The target was small ribosomal subunit protein bS16 from Chitinophagaceae: MPVKIRLQRHGSKKRPFYFIVVADARSPRDGKFIQKLGTYNPLTVPASVQLDRQKALDWLHKGAQPTDTVRRILSFKGVLYLKHLLRGVKLGLFDDAAAMEKFQVWHSEHEAQLKKRQEANARDRRPRRPMAPTGPKRSES

The starting design was a 67-residue minibinder: DEPDEEIMEMAKERIREPAEMSKEIIRKASPEKRKKLIEYFKEEFYEDMKRMGFSEEFIKEIFKILE

Structure prediction before any mutation:
């Protein structure tokens, strides 16, 4: 079954908001989907990502294919790393307890960094990078 | 430029920590297993970073963390 994990645009013309969805690859981008995994709001500072990590992981294990943009979101939320840790444990390459401890440290630091950015930007202003460098980020990545 | 570029920056900021965590897993492993673990993490990270559109230069930088 060709299943994708992709962003589905919602919100208004000037204030986009995205669902992170599992959908049949043949479905229209903004049409029906199988399951909603979360949301991405690019207008908050820092940008807000809400994701059900376990459901995303389950779909990845079933062979769902994330788009490049969703893959970056999954990386940012630690889902790809968790997948690698669990696979390594299953292959007998390292200990399950050690992998889970490392993931917990990662998750805790991630949440603390987001909170600090939210506090700093709330004192400052809304735009994250309104006049971001126009350089070709694609070539540097 | 907004959702793709911002999400790219977010992903680049957060990839070094998994690499450092993986290095610790490698360092705690027996010497017999270390080479296999390094190759395992390099392979897993390479596939992700390539699909996310990271440059080869950045990928090499991350690989140095694992070594």
């Amino acid at each position: 079954m060709p299943v994708k994990i992709r962003l589905q645009r919602h919100g208004s013309k000037k204030r986009p908001f995205y669902f992170i969805v599992v959908a049949d690859a043949r479905s229209p981008r903004d049409g029906k989907f199988i399951q909603k995994l979360g949301t991405y709001n690019p207008l908050t500072v820092p940008a807000s990502v809400q994701l059900d990590r376990q459901k995303a992981l389950d779909w990845l294990h079933k062979g769902a294919q994330p788009t490049d943009t969703v893959r970056r979101i999954l990386s940012f939320k630690g889902v790809l790393y968790l997948k690698h840790l669990l696979r390594g444990v299953k292959l007998g390459l390292f200990d399950d307890a050690a992998a889970m401890e490392k993931f917990q440290v990662w998750h805790s630091e991630h949440e603390a960094q987001l909170k600090k950015r939210q506090e700093a930007n709330a004192r400052d202003r809304r735009p994250r990078r309104p006049m971001a460098p126009t350089g070709p980020k694609r070539s540097e990545s | 430029d907004e959702p793709d570029e911002e999400i790219m920056e977010m992903a680049k900021e957060r990839i070094r920590e998994p690499a450092e965590m993986s290095k610790e897993i490698i360092r705690k492993a027996s010497p017999e297993k270390r080479k296999k673990l390094i190759e395992y993490f390099k392979e897993e990270f390479y596939e992700d970073m390539k699909r996310m559109g990271f440059s080869e230069e950045f990928i090499k930088e991350i690989f140095k963390i694992l070594e």

The site was mostly helical, with contributions from strands and loops. The binder's first helix ran from the target's Tyr40, Thr69 and Arg72, past Phe76, to Tyr81, Trp106 and His110. Its second helix met the target's Leu93 and Phe94, then His84, Arg87 and Arg71.

All structures and outcomes here were computed by structure prediction, and none was measured. Each mutant was built on the best design so far, called the reference, and compared with it.

The mutant M10G/D48I/M52D was predicted to bind far more loosely than the starting design. It could not be placed reliably on the target, so only the old contacts offered clues. The binder's Met10 had covered the target's Phe76, Asp48 had hydrogen-bonded to His84, and Met52 had rested against Arg71, Arg72 and Ser75. Removing both methionines probably cost nonpolar contact, and isoleucine could not supply the hydrogen bond.

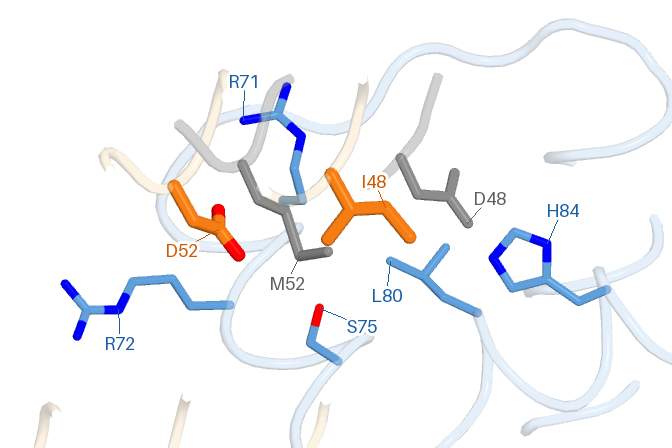
M52D and D48I near the target's Arg71, Arg72 and His84, with old side chains gray, new ones orange and target residues blue. Dashes in these pictures mark polar contacts in a single prediction; a bond that most other predictions lack is treated as absent in the text.

The I7F/R14M/E17Y mutant's predicted binding fell far below the reference, again without a dependable structure. The binder's Ile7 had nestled among the target's Tyr40, Thr69, Arg72 and Ile73, where a phenyl ring may have been too bulky. The other substitutions altered the binder's contacts with the target's Trp106, and their share of the loss was unclear.

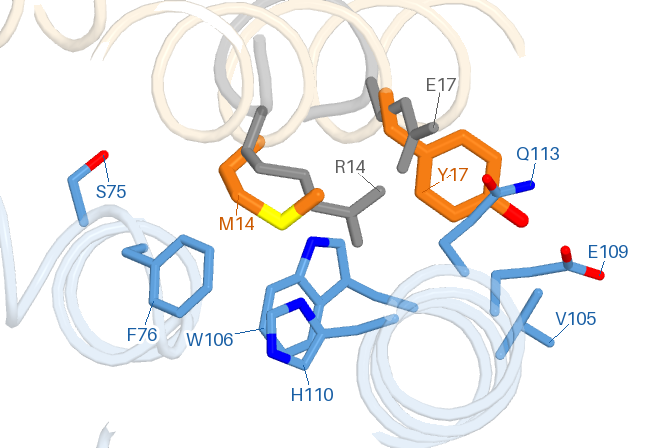
R14M and E17Y beside the target's Phe76, Trp106 and His110.

Within the binder, D4E/I25P/R51D sharply decreased predicted affinity, and no binding mode was trustworthy. An aspartate replacing the binder's Arg51 might have been expected to suit the target's Arg71. However, Ile25 had lain against the target's Phe94, and proline, which lacks a backbone NH, may have distorted the first helix there.

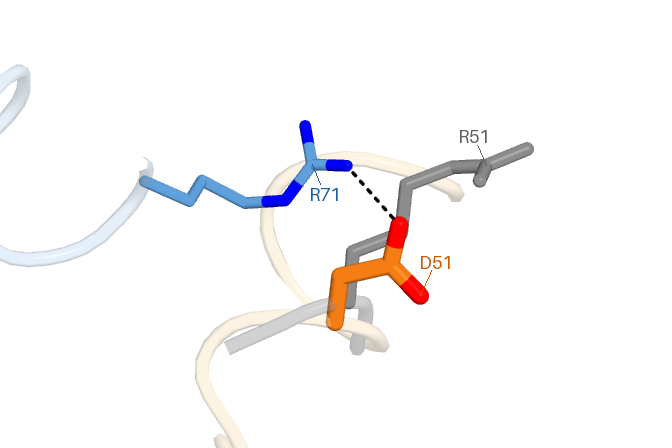
R51D beside the target's Arg71.

For D4E/I7L/M8L, the predicted verdict was stabilizing, and this mutant became the reference. The binder's residue 4 exchanged a hydrogen bond to the target's Thr69 for one from its own backbone to Arg72. Leu7 retained the target's Tyr40, Arg72 and Ile73, Leu8 stayed against Arg72, and the binder's Asp1 gained a salt bridge to Arg9. The leucines may have fitted better along the nonpolar stem of Arg72. D4E had also been in the previous mutant, a reminder that a group's outcome need not describe each member.

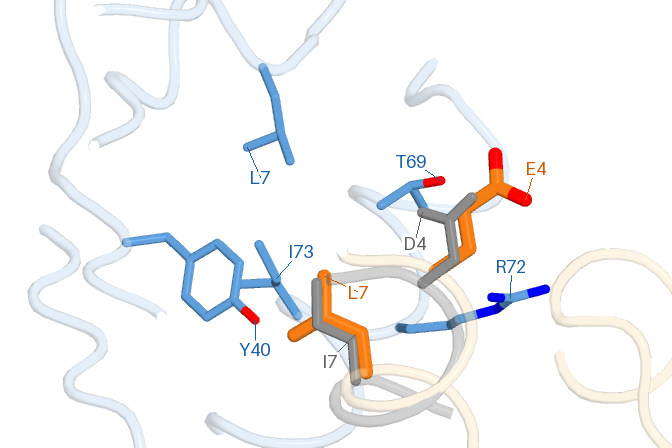
I7L and D4E among the target's Tyr40, Thr69, Arg72 and Ile73.

When E6K/L8Q/L37F was applied, predicted binding went down steeply. The binder's residue 6 gave up its hydrogen bond to the target's Tyr40 for one to the Pro42 backbone. Gln8 still met the target's Arg72, and Phe37 added His84 to its neighbors Leu93 and Phe94. Elsewhere, the binder's Asp1 lost its salt bridge, Pro3 left the target's Tyr40, and Pro18 left Trp106, suggesting a less well seated first helix.

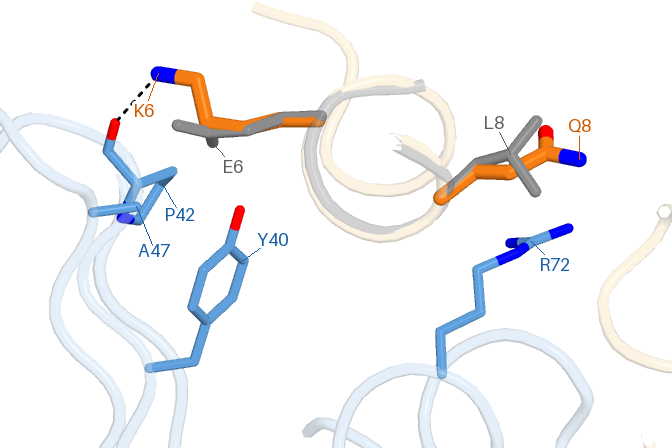
E6K and L8Q near the target's Tyr40, Pro42 and Arg72.

With P3M/A11K/E44H, the binder was predicted to hold the target far more loosely, and its position was uncertain. Its Pro3 had touched the target's Tyr18 and Tyr40. Its small Ala11 had faced the target's Arg72, where lysine would bring bulk and a like charge. Its Glu44 had bonded to the target's His84 and Arg87, and histidine could not preserve that salt bridge.

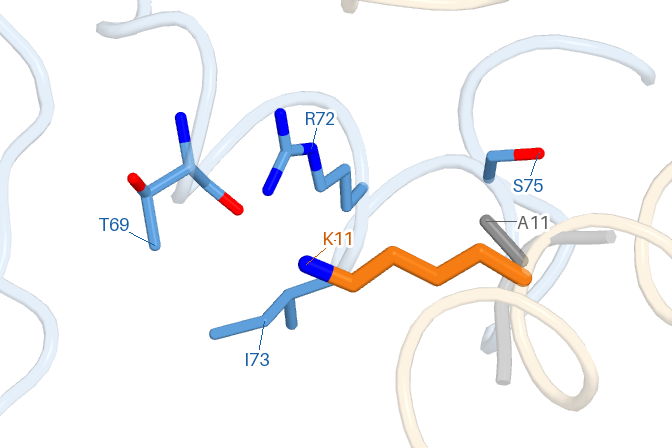
A11K, overlaid on the reference pose, near the target's Thr69, Arg72 and Ile73.

The P3M/S22V/Y40S mutant badly underperformed the reference in predicted binding and yielded no credible complex. Besides changing the binder's Pro3, it removed the Ser22 hydroxyl that had bonded to the target's Tyr81. The binder's Tyr40 had lain over the target's Arg87, Gly88 and Leu93 while hydrogen-bonding to the backbone of His84 and Gly88. Serine was probably too short to do either.

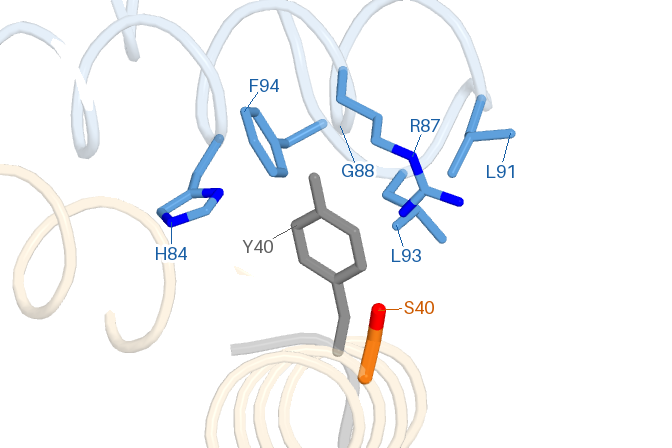
Y40S, overlaid on the reference pose, near the target's His84, Gly88 and Leu93.

The E6Q/L37I/R51K substitutions increased predicted affinity and were carried forward. The binder's Gln6 kept the hydrogen bond to the target's Tyr40 and added one to the Pro42 backbone, as an amide can both donate and accept. Ile37 remained against the target's Leu93 and Phe94, while the binder's Ile25, Tyr40 and Phe41 gained contacts with Ala99, Phe94 and Leu85, respectively. These gains may have outweighed the loss of salt bridges from binder positions 1 and 51 to the target's Arg9 and Asp68.

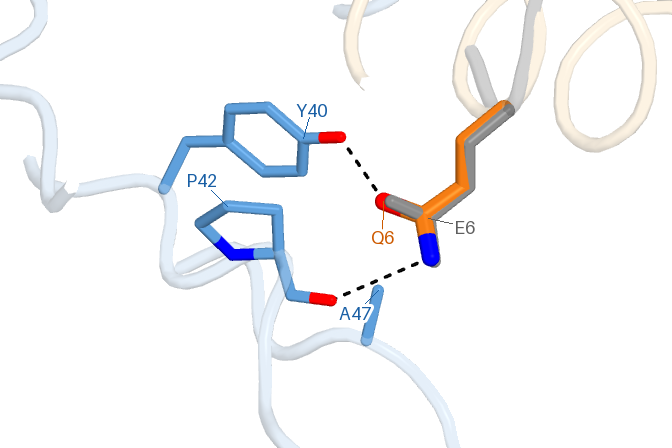
E6Q beside the target's Tyr40, Pro42 and Ala47.

For P3V/L7N/D48R, the prediction was strongly destabilizing. The binder adopted a different pose, in which none of the new residues held a consistent contact. Asparagine placed a polar group where the binder's Leu7 had met the target's Tyr40 and Ile73. Arginine reversed the charge of Asp48, by then salt-bridged to the target's Arg71. Either could plausibly have dislodged the binder.

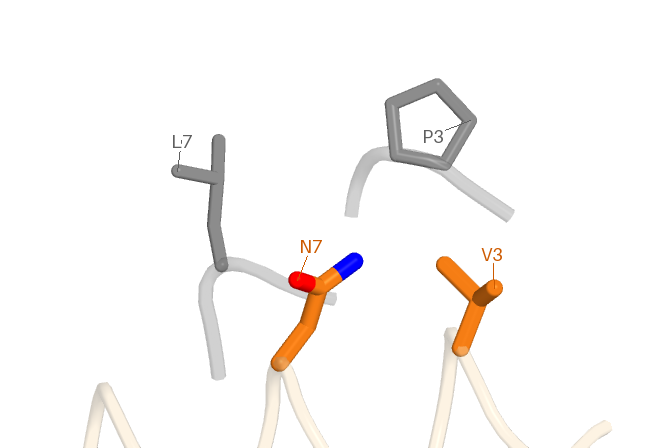
L7N and P3V, with the reference overlaid on the mutant's pose and no target residue near enough to draw.

When Y40A/E44L/D48W was applied, predicted binding dropped heavily and no reliable pose emerged. These binder positions lay along one face of the second helix, and each had hydrogen-bonded to the target's His84 through its side chain or backbone. The likely cost was that polar network, including the salt bridges to the target's Arg87 and Arg71, along with the tyrosine ring's packing.

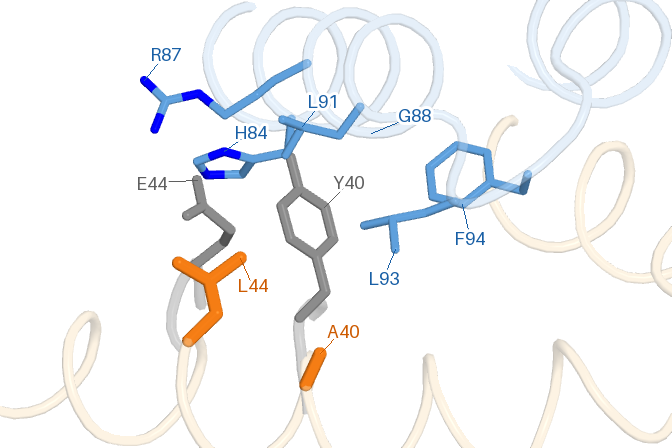
Y40A and E44L, overlaid on the reference pose, near the target's His84, Arg87 and Leu93.

The mutant I15V/K33Y/E44K/D48S was predicted to bind much more loosely, with its placement unresolved. The binder's Ile15 had only grazed the target's Ser75, and Lys33 had only grazed Gly92 and Leu93. The acids were therefore likelier to matter: Lys44 would face the target's Arg87 with a like charge, and Ser48 had no charge to offer Arg71.

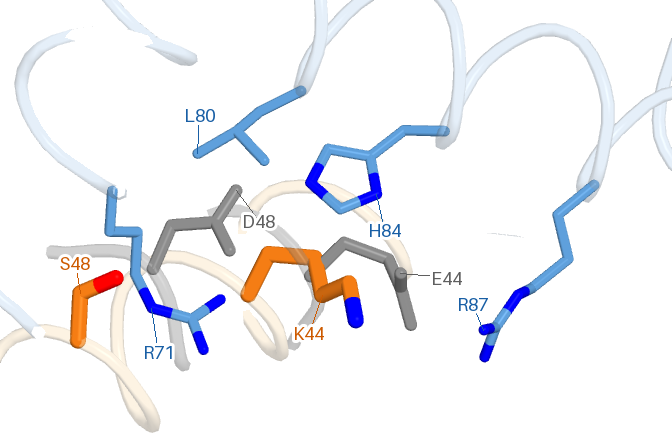
D48S and E44K, overlaid on the reference pose, near the target's Arg71, His84 and Arg87.

The P3N/S22P/D48E mutant's predicted binding lagged far behind the reference and gave no convincing structure. The binder's Asp48 became a longer acid, and Pro3 lost the ring that had met the target's Tyr18 and Tyr40. Proline at binder position 22 removed the hydroxyl bonded to the target's Tyr81 and may have bent the helix, so the result said little about glutamate alone.

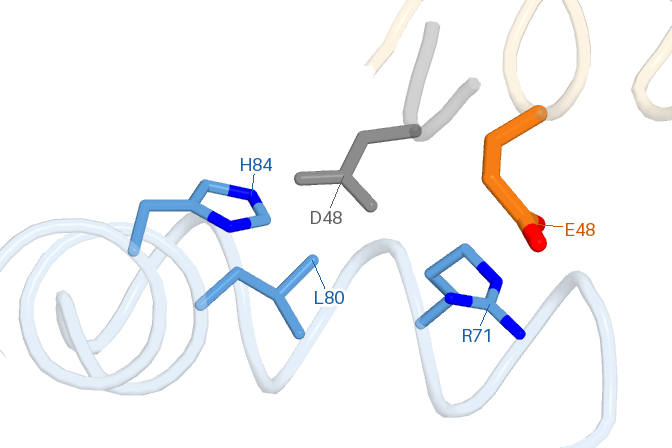
D48E, overlaid on the reference pose, near the target's Arg71, Leu80 and His84.

Within the binder, P3D/I15N/S22W greatly decreased predicted affinity, leaving the pose in doubt. Positions 3 and 15 became polar, and the largest side chain replaced Ser22. That serine had been close enough to bond to the target's Tyr81 through both backbone and side chain, so tryptophan probably lacked room.

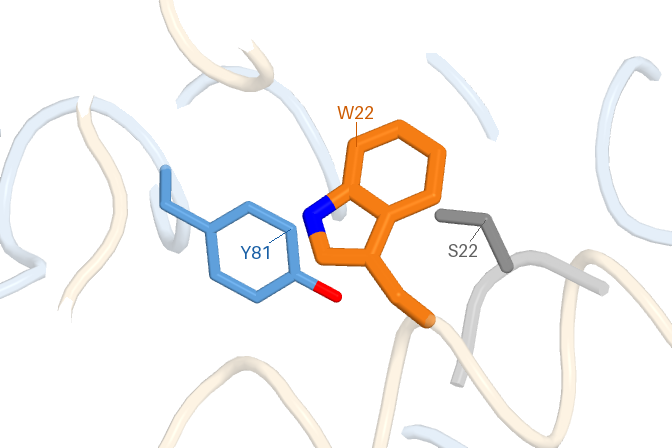
S22W beside the target's Tyr81.

For R14P/E17L/P18Q/P31K, the predicted effect was stabilizing, and the mutant became the reference. The binder's Pro14 gave up the arginine's hydrogen bonds to the target's Phe76 and His110, but still touched both and Trp106, to which its backbone now bonded. Leu17 traded a hydrogen bond to the target's Trp106 for packing across Trp106, Glu109 and His110. Gln18 kept the backbone bond to the target's Tyr81, and Lys31 made no lasting contact. Compact nonpolar groups apparently suited this aromatic patch, although moving the first helix's proline from 18 to 14 may also have helped.

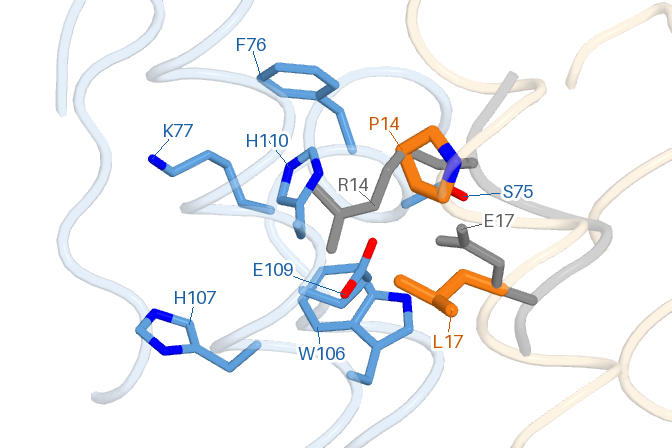
R14P and E17L against the target's Phe76, Trp106, Glu109 and His110.

When L7I/Y40W/D48P was applied, predicted binding fell a long way. The binder's Ile7 added a contact with the target's Phe76, and Trp40 spread onto His84, Leu85 and Leu91, though it lost the bond to the Gly88 backbone. Pro48 abandoned the target's Arg71, Leu80 and His84, and the binder's Gln18 and Ser22 lost their hydrogen bonds to Tyr81. Broader packing apparently did not compensate for the missing polar contacts.

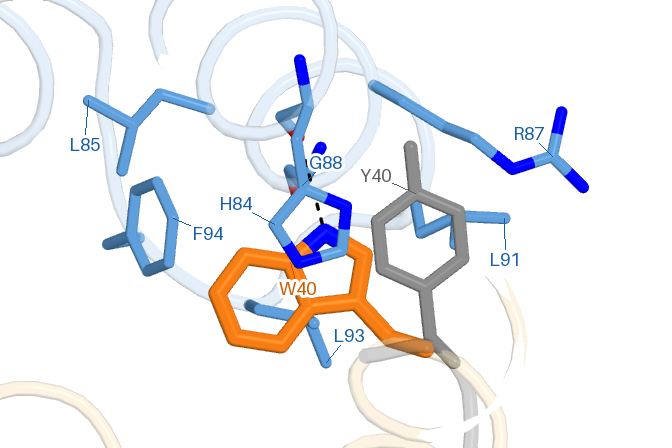
Y40W among the target's His84, Leu85, Gly88, Leu93 and Phe94.

The mutant E4L/Q6H/E24S was predicted to bind about as tightly as the reference, which was retained. The binder's Leu4 lost a hydrogen bond to the target's Thr69, but reached Tyr18 and kept its backbone bond to Arg72. His6 merely brushed the target's Tyr40 and Ala47, and Ser24 still touched Lys102. These positions seemed tolerant, although gains and losses may have cancelled.

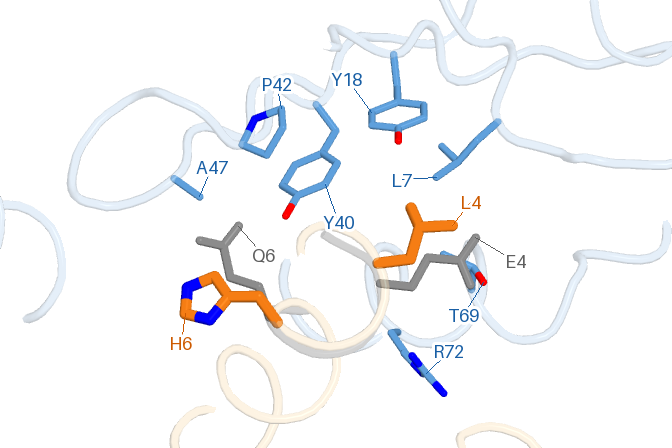
E4L and Q6H near the target's Tyr18, Tyr40, Thr69 and Arg72.

The M10L/P14D/K28L mutant fell well short of the reference in predicted binding and was not kept. Leu28 removed a like charge near the target's Lys102, and Asp14 gained a hydrogen bond to His110. However, both Leu10 and Asp14 lost touch with the target's Phe76, and binder residues 3, 4 and 6 lost hydrogen bonds to its Tyr40 and Arg72. Uncovering Phe76 may have loosened the start of the helix.

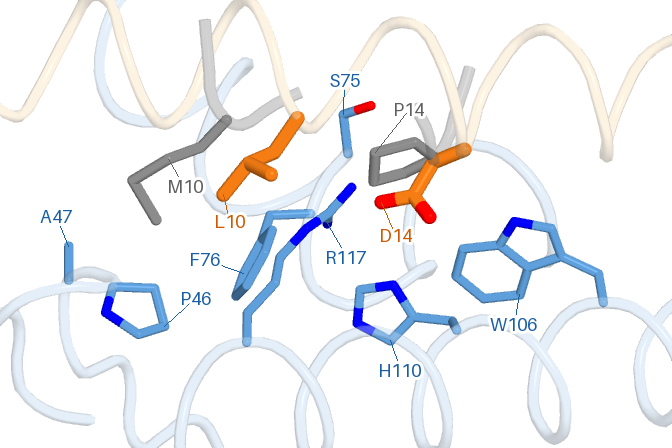
P14D and M10L near the target's Phe76, Trp106, His110 and Arg117.

The best design overall combined D4E/I7L/M8L, E6Q/L37I/R51K and R14P/E17L/P18Q/P31K. It had a confidently modelled interface and was predicted to bind far better than the start: DEPEEQLLEMAKEPIRLQAEMSKEIIRKASKEKRKKIIEYFKEEFYEDMKKMGFSEEFIKEIFKILE

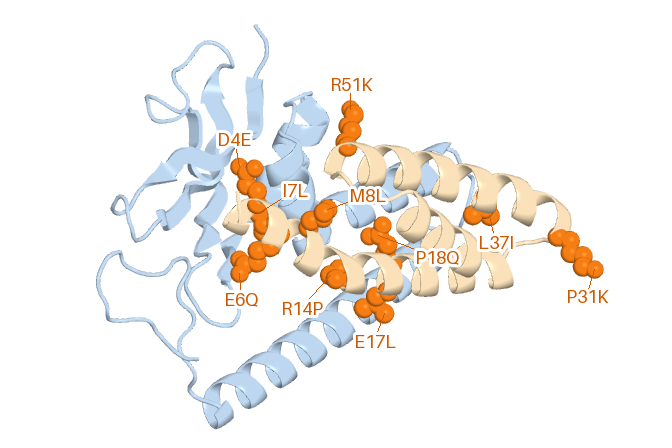
The final complex, with the target pale blue, the binder pale orange and side chains differing from the start as orange spheres.

Because substitutions always came in groups, preferences at single positions remained inferences. On the binder's first helix, the predictions favored aliphatic residues at 7 and 8 against the target's Arg72, Met10 and Pro14 over its Phe76, and Leu17 and Met21 against its Trp106. They also favored keeping Pro3 by the target's Tyr18 and a small hydrogen-bonding serine at 22 beside its Tyr81.

Around the target's Leu93 and Phe94, the predictions favored nonpolar packing from the binder's Ile25, Ile37 and Phe41, with binder Tyr40 supplying both a ring and hydrogen bonds to the target backbone. Further along the second helix, they favored the acids Glu44 and Asp48 facing the target's His84, Arg87 and Arg71, with Met52 beside Arg72. The changes to avoid, on this computed evidence, were removing or reversing those acids, adding bulk at binder position 22, shrinking its Tyr40, uncovering the target's Phe76, and placing proline at binder positions 22, 25 or 48.